How does a small protein hold on to a surface where greasy and charged groups lie side by side? It has to cover the nonpolar patches, find partners for the charges, and satisfy any exposed backbone it takes away from water. That is the problem posed by this site on a capsular biosynthesis protein from an Actinomycetes bacterium, where a helical stretch runs beside a strand edge and acidic residues border both. Our binder has 68 residues. Every structure and binding effect here comes from calculation, not experiment.

Target sequence: MKDNDKKRLVMDLDGTLCHPKPIGGTYADCAPRLDVIQRLREFQRAGYYIIISTSRQVRTYGGRVGLLNVETLPGVLDWLQRHDVPYDEVEVAKPWCGFEGFYVDDRAIRPSEFLRNNEDELLDLIRHETEG

Starting binder, our first lead: MLRLVTATVIYPDGRKERARIPARYDPKHGVFYPLYDEATYARYVRRPDRPSVLLFATRDFTFVLDLD

Co-folded model of the target and the binder:
């Protein structure tokens, strides 16, 4: 079975897999959200193809993908490895929604919903949004 | 330190060619991280039985870092 035939899970990083960077700290200092990571392992075992997609430092580097690849991605990979986070791909340069913006998506699941619901319940949430 | 590395360019029709692009070596992970200003995305793909690849795309093509 090709990887693009698998169910996909696109996972955010800052605020989702880890807590925000501490004031005066570095991104290496971001504390892991262990409950979210453990939940993600359950979906890996269920056969999901996992993509980490992050807007980390997009403002810092002006959305320049080449700079994000050189300046941001190595630290992301190191953090994911240190905390044994399951993933198949990492994508930098996700559009940053700003300090007071937000994302709207019919397939979006909040971290609290991810933690409180099993796979079938999450799929039901998505189905209700698209059906009605 | 940035160095020029060889990458495979893959076009939307599947055609391949070689290009030299600047990259920074990461000795901790043993990989090169290419810097390419015209890229519209960068994606690191883990492959369990082969070296990982780093994909870059512009509007017209994708880079694949060729480790061989």
């Amino acid at each position: 079975m090709k990887d693009n035939d698998k169910k996909r899970l696109v996972m955010d990083l800052d605020g989702t897999l880890c807590h925000p960077k501490p004031i005066g700290g570095t991104y290496a200092d971001c504390a892991p959200r262990l409950d979210v990571i453990q939940r993600l392992r359950e979906f890996q075992r269920a056969g999901y193809y996992i993509i980490i997609s992050t807007s980390r430092q997009v403002r810092t580097y002006g959305g320049r993908v080449g700079l994000l690849n050189v300046e941001t991605l190595p630290g992301v990979l190191d953090w994911l490895q240190r905390h044994d986070v399951p993933y198949d791909e990492v994508e930098v340069a996700k559009p940053w929604c700003g300090f007071e913006g937000f994302y709207v998506d019919d397939r979006a699941i909040r971290p609290s919903e991810f933690l409180r619901n099993n796979e079938d319940e999450l799929l039901d949430l998505i189905r209700h949004e698209t059906e009605g | 330190m940035l160095r020029l590395v060889t990458a495979t360019v893959i076009y939307p029709d599947g055609r391949k060619e070689r290009a030299r692009i600047p990259a920074r070596y990461d000795p901790k992970h043993g990989v090169f991280y290419p810097l390419y200003d015209e890229a519209t995305y960068a994606r690191y793909v883990r492959r369990p039985d082969r070296p990982s690849v780093l994909l870059f795309a512009t509007r017209d093509f994708t880079f694949v870092l060729d480790l061989d």

## Step 1: positions 34 and 37

Q: What happens when the binder takes P34→S + D37→E?

A: Predicted binding is essentially unchanged, and the starting design remains the current lead. In the lead, the backbone of P34 hydrogen-bonds to target N69, and D37, in a loop, forms a salt bridge with target R64. Glutamate keeps the charge, while serine loosens the backbone. The variant cannot be placed reliably on the target, so we cannot say whether either contact survives.

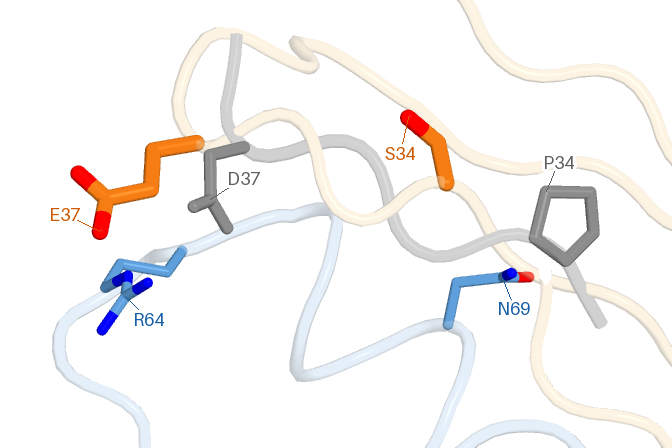
P34→S + D37→E laid onto the earlier pose near target R64 and N69, with old side chains gray, new ones orange and target residues blue. Only one of the repeated predictions is pictured each time, with dashes for its possible hydrogen bonds; some don't hold up in repeat predictions, and the text doesn't count them.

## Step 2: positions 26 and 40

Q: How does the binder fare with D26→V + T40→Q?

A: Computed binding goes up, and this becomes the current lead. On the second strand, D26 only grazed target P74, whereas valine rests against it. Position 40 merely brushes target V65 either way. Binder H29 also settles against P74, hydrogen-bonding to its backbone and to target D78, while giving up target Q81; binder R24 loses its bond to the target V70 backbone. Replacing a charge with hydrocarbon beside a proline ring is a plausible cause, though the changes are not tested separately.

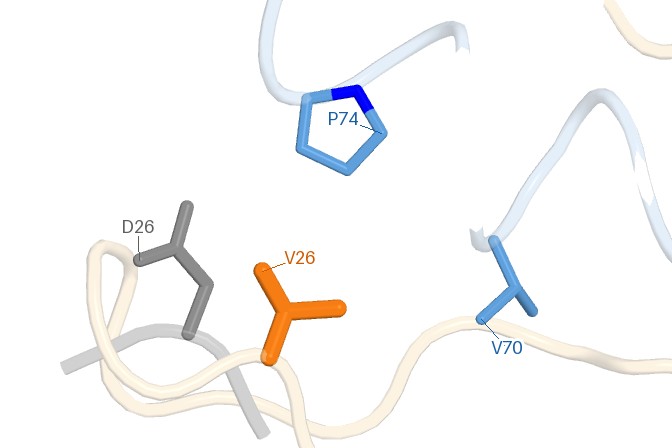
D26→V with target V70 and P74.

## Step 3: positions 41 and 45

Q: What does Y41→N + V45→K do to the binder?

A: It ranks about level with the current lead, so neither change is kept. Loop position 41 stays at the fringe of target V65 and E91. On the fourth strand, lysine leans on target E89 as valine did, without forming a salt bridge. Opposite charges do not pair just because they are neighbors. Elsewhere, binder Y36 gains a backbone bond to target G66, while binder R43 loses its salt bridge to E91.

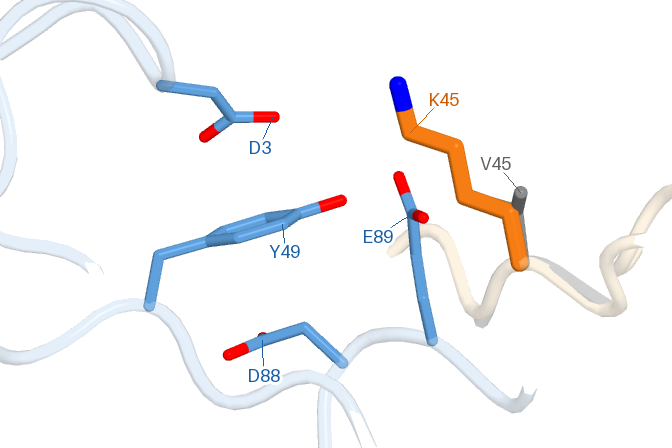
V45→K with target D3, Y49, D88 and E89.

## Step 4: positions 24 and 44

Q: Where does R24→T + Y44→V, both on binder strands, leave us?

A: Computed binding hardly moves, and the current lead stands. Threonine still touches target V70 but lacks arginine's salt bridge to E71. Valine at 44 no longer reaches target Y87, yet keeps the contacts with L73 and L77 and the backbone hydrogen bond to V90. A smaller nonpolar side chain seems able to do the essential work here.

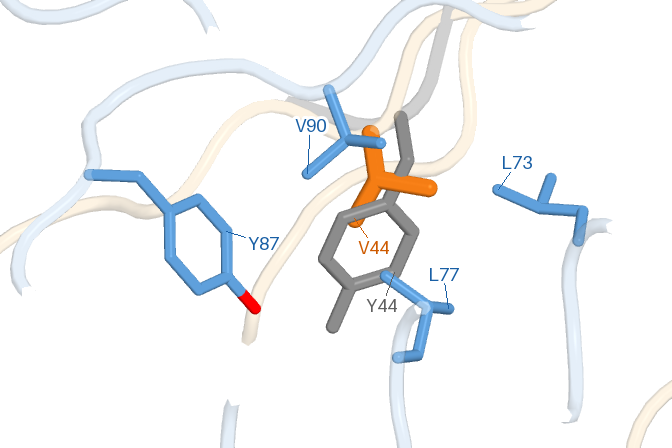
Y44→V with target L73, L77, Y87 and V90.

## Step 5: positions 37 and 46

Q: What follows from D37→M + R46→I in the binder's loops?

A: The pair is expected to hurt binding and is dropped. D37 had its salt bridge with target R64, while R46 lay against target Y87 and hydrogen-bonded to the backbones of Y87 and D88. Neither new side chain can make a salt bridge or hydrogen bond like those it replaces. With no dependable model of the complex, we cannot divide the blame.

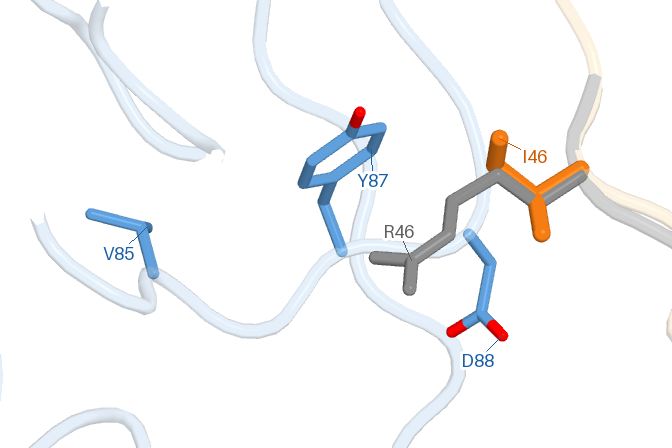
R46→I with target V85, Y87 and D88.

## Step 6: position 29

Q: What is the effect of H29→A, alone, in a binder loop?

A: Predicted binding is about the same, and the lead keeps its histidine. H29 touches target P74, L77 and D78, hydrogen-bonding to D78 and to the P74 backbone. Alanine makes no lasting contact. The interactions do not explain the tie; perhaps these polar bonds only repay the cost of leaving water.

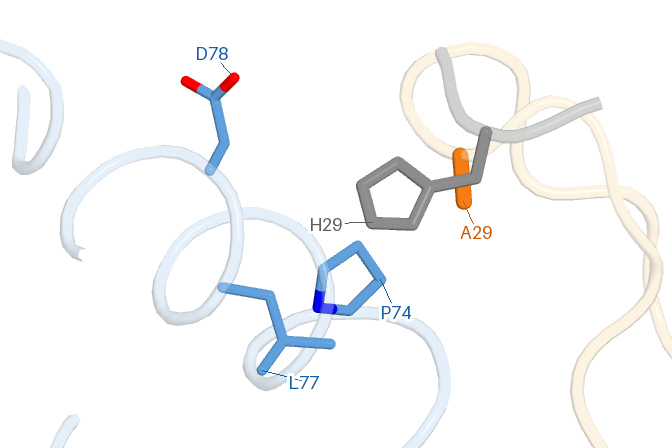
H29→A with target P74, L77 and D78.

## Step 7: position 43

Q: And R43→S, on the binder's fourth strand?

A: The variant ranks alongside the current lead and is not adopted. Arginine forms salt bridges with target E89 and E91. Serine instead sits against E89, hydrogen-bonding to it and to the backbone of target V90. A small neutral donor can apparently stand in for the positive charge.

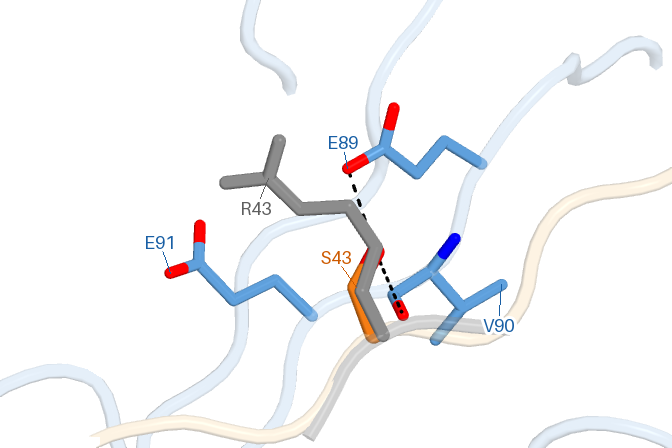
R43→S with target E89, V90 and E91.

## Step 8: position 54

Q: How does L54→P, on the binder's fifth strand, turn out?

A: Computed binding goes down sharply, and the change is discarded. L54 makes only glancing contact with target N69 and L73, and the variant has no trustworthy placement. Proline lacks the backbone NH used in strand pairing, so the likely damage is to the binder's own sheet.

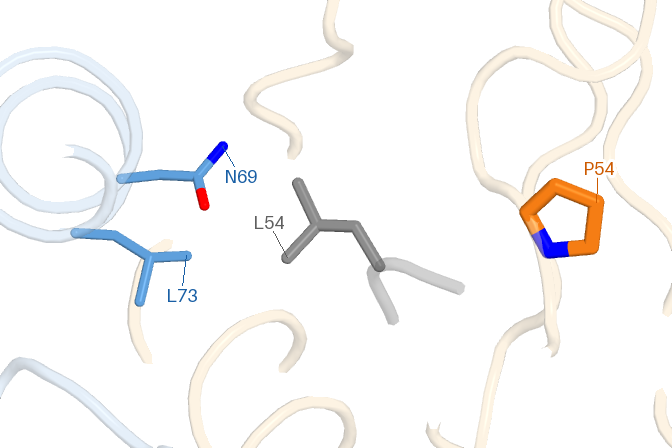
L54→P laid onto the earlier pose, with target N69 and L73.

## Step 9: positions 35 and 46

Q: What comes of the binder loop changes L35→V + R46→P?

A: They are expected to make little difference, and the current lead stays. Valine keeps target G66 and V70 but falls short of L67. Proline still lies against target Y87, though the hydrogen bonds to the Y87 and D88 backbones disappear. In this setting, those bonds seem dispensable.

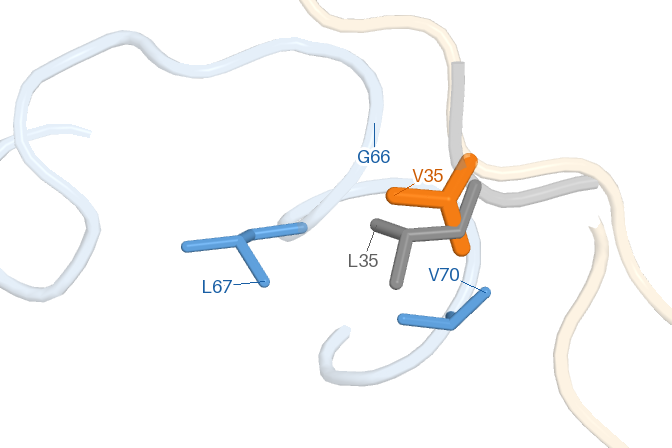
L35→V with target G66, L67 and V70.

## Step 10: positions 28 and 41

Q: How do K28→L + Y41→R, also in binder loops, compare?

A: Predicted binding is improved, and both enter the current lead. K28 was only just in reach of target D78; leucine nestles against both D78 and P74. Arginine at 41 turns a marginal contact into a salt bridge with target E91, although binder R43 loses its own bridge there and binder H29 eases away from D78. Better cover for the proline ring and the new charge pairing could each contribute.

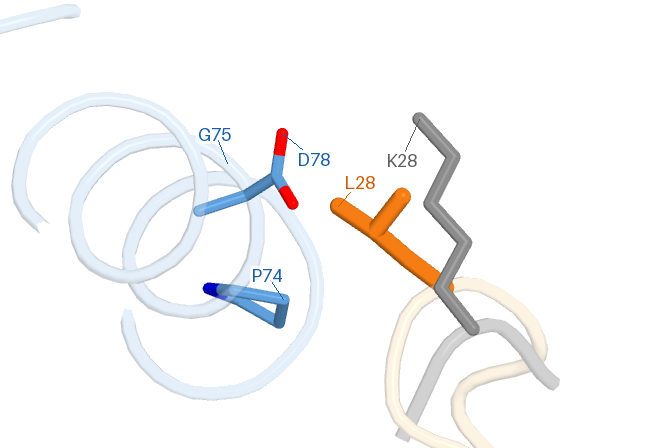
K28→L with target P74, G75 and D78.

## Step 11: positions 24 and 34

Q: What if the binder's strands carry R24→Q + P34→Y?

A: The variant ranks far lower and is set aside. Neither new residue holds a steady contact, so R24's interactions with target V70 and E71 vanish along with P34's backbone bond to target N69. Binder H29 also loses its bond to target P74. Since threonine at 24 was tolerated in step 4, the bulky tyrosine is the likelier culprit, but it is not tested alone.

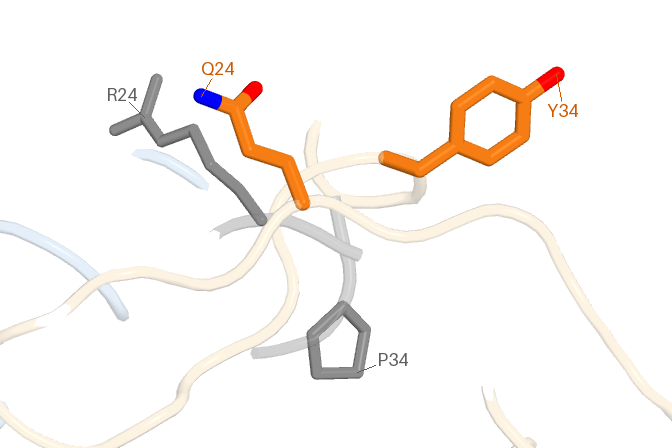
P34→Y + R24→Q, with the old binder laid onto the new pose and no target residue close enough to draw.

## Step 12: positions 37 and 44

Q: What is the verdict on D37→Q + Y44→K in the binder?

A: These changes are expected to reduce affinity greatly, so the current lead stays. No convincing bound arrangement emerges. Glutamine removes the charge that paired with target R64. Lysine puts a charge where tyrosine lay among target L73, L77, Y87 and V90. Burying it there would probably be costly in a way that valine was not, although either change could be responsible.

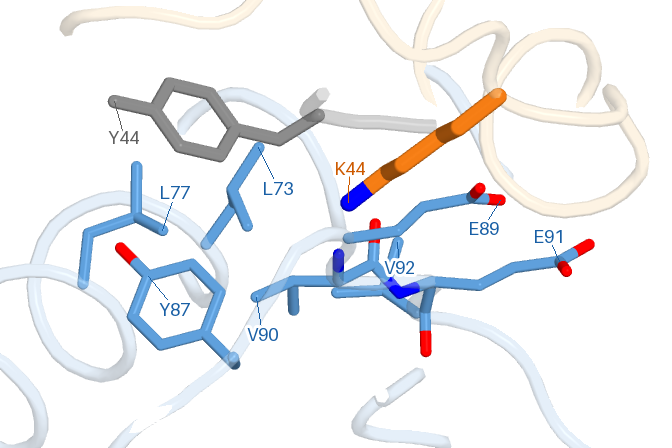
Y44→K laid onto the earlier pose, with target L73, L77, Y87, E89, V90, E91 and V92.

## Step 13: position 42

Q: What does the single binder loop change A42→L bring?

A: Computed binding goes up substantially, making this the current lead. Alanine touched target N69; leucine reaches V65 as well. Nearby, binder D37 draws closer to target R64 and gains a hydrogen bond to the G66 backbone, while binder A39 lets go of V65, L35 of L67, and Y33 of N69. The credit belongs to leucine, which probably fills space that alanine left empty and helps seat the loop.

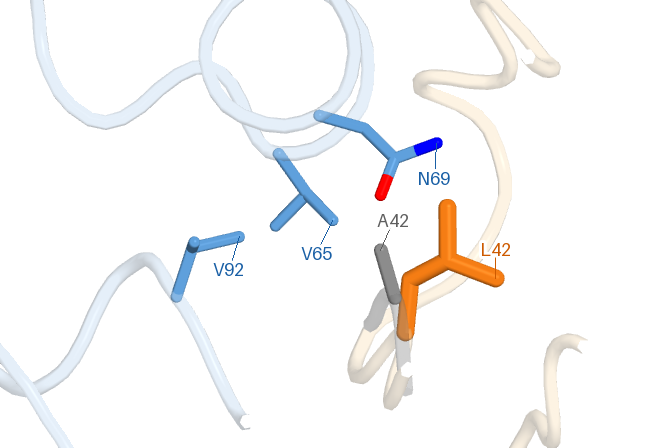
A42→L with target V65, N69 and V92.

## Step 14: position 33

Q: How does Y33→L play out on the binder's third strand?

A: Predicted binding is greatly reduced, and tyrosine stays. Its ring spreads over target L73, P74 and L77, whereas the leucine variant cannot be positioned with confidence. Being nonpolar is apparently not enough here; the patch seems to need the breadth of a ring.

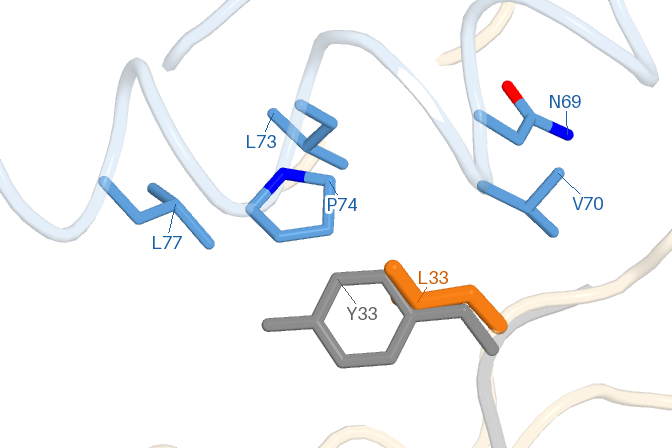
Y33→L with target N69, V70, L73, P74 and L77.

## Step 15: positions 2 and 46

Q: What results from L2→E + R46→P in the binder?

A: It ranks much lower, leaving the current lead in place. Position 2, on the first strand, has no persistent target contact before or after. Proline at 46 keeps touching target Y87 and D88 but loses the backbone bond to D88. Binder Y33 slips off target L77, and binder Y44 off Y87. The same proline was tolerated in step 9, so glutamate may disturb the fold, or the newer lead may depend more on that bond. The contacts do not decide it.

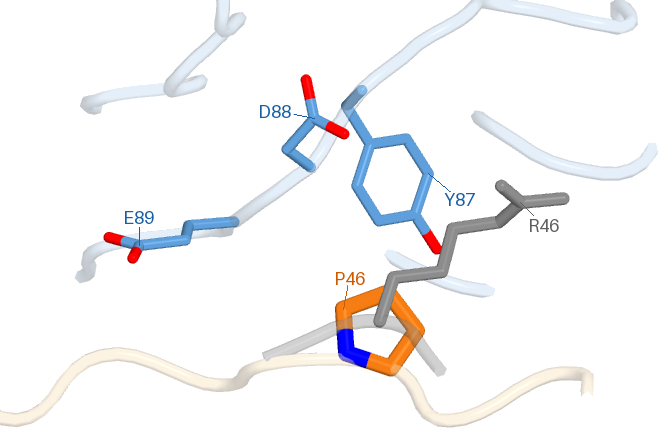
R46→P with target Y87, D88 and E89.

## Step 16: positions 33 and 59

Q: What about Y33→L + R59→D in the binder?

A: The pair is expected to hurt considerably and is not kept. Loop position 59 makes no steady target contact in either form. Leucine at 33 holds only target P74, losing L73 and L77, and binder L28 and H29 both come away from P74. New hydrogen bonds from binder R24, E38 and Q40 do not compensate. Step 14 suggests that losing the tyrosine is enough to explain this.

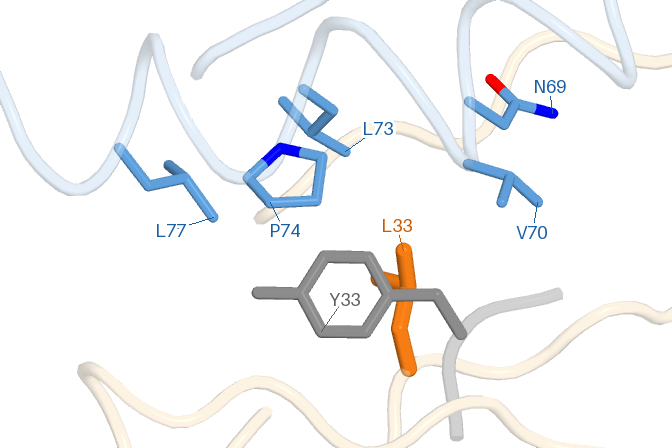
Y33→L with target N69, V70, L73, P74 and L77.

## What this target wants

The best design is the lead from step 13, carrying D26→V + T40→Q + K28→L + Y41→R + A42→L. It ranks far higher than the start, and its interface is predicted with confidence.

Final binder: MLRLVTATVIYPDGRKERARIPARYVPLHGVFYPLYDEAQRLRYVRRPDRPSVLLFATRDFTFVLDLD

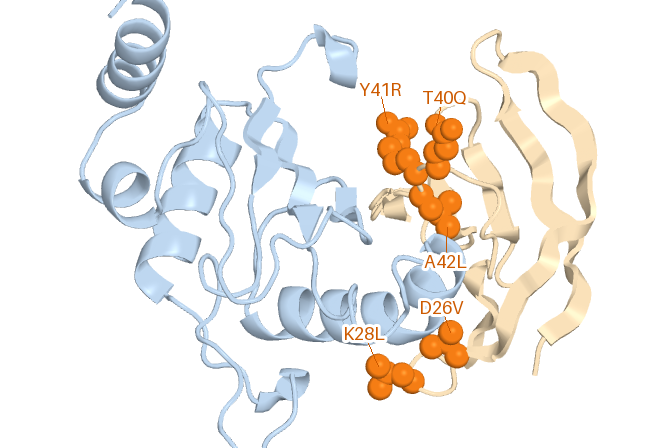
The final complex, target pale blue and binder pale orange, with side chains that differ from the start as orange spheres.

The predictions favor nonpolar cover for the target's helical surface. The clearest cases are binder tyrosine 33, over target L73, P74 and L77, and binder leucine 42, against V65 and N69. Valine 26 and leucine 28 around target P74 also look useful, though each arrived with another change. Binder position 44 appears to need a nonpolar side chain while its backbone pairs with target V90.

Around that core, the predictions favor keeping binder D37 opposite target R64 and a polar or positive group, at 41 or 43, near E89 and E91. Binder H29 and R43 can each be replaced at little computed cost. They argue against leucine at 33 and proline within the strand at 54 and, less certainly, against a charge at 44, a bulky residue at 34 or an acid at 2.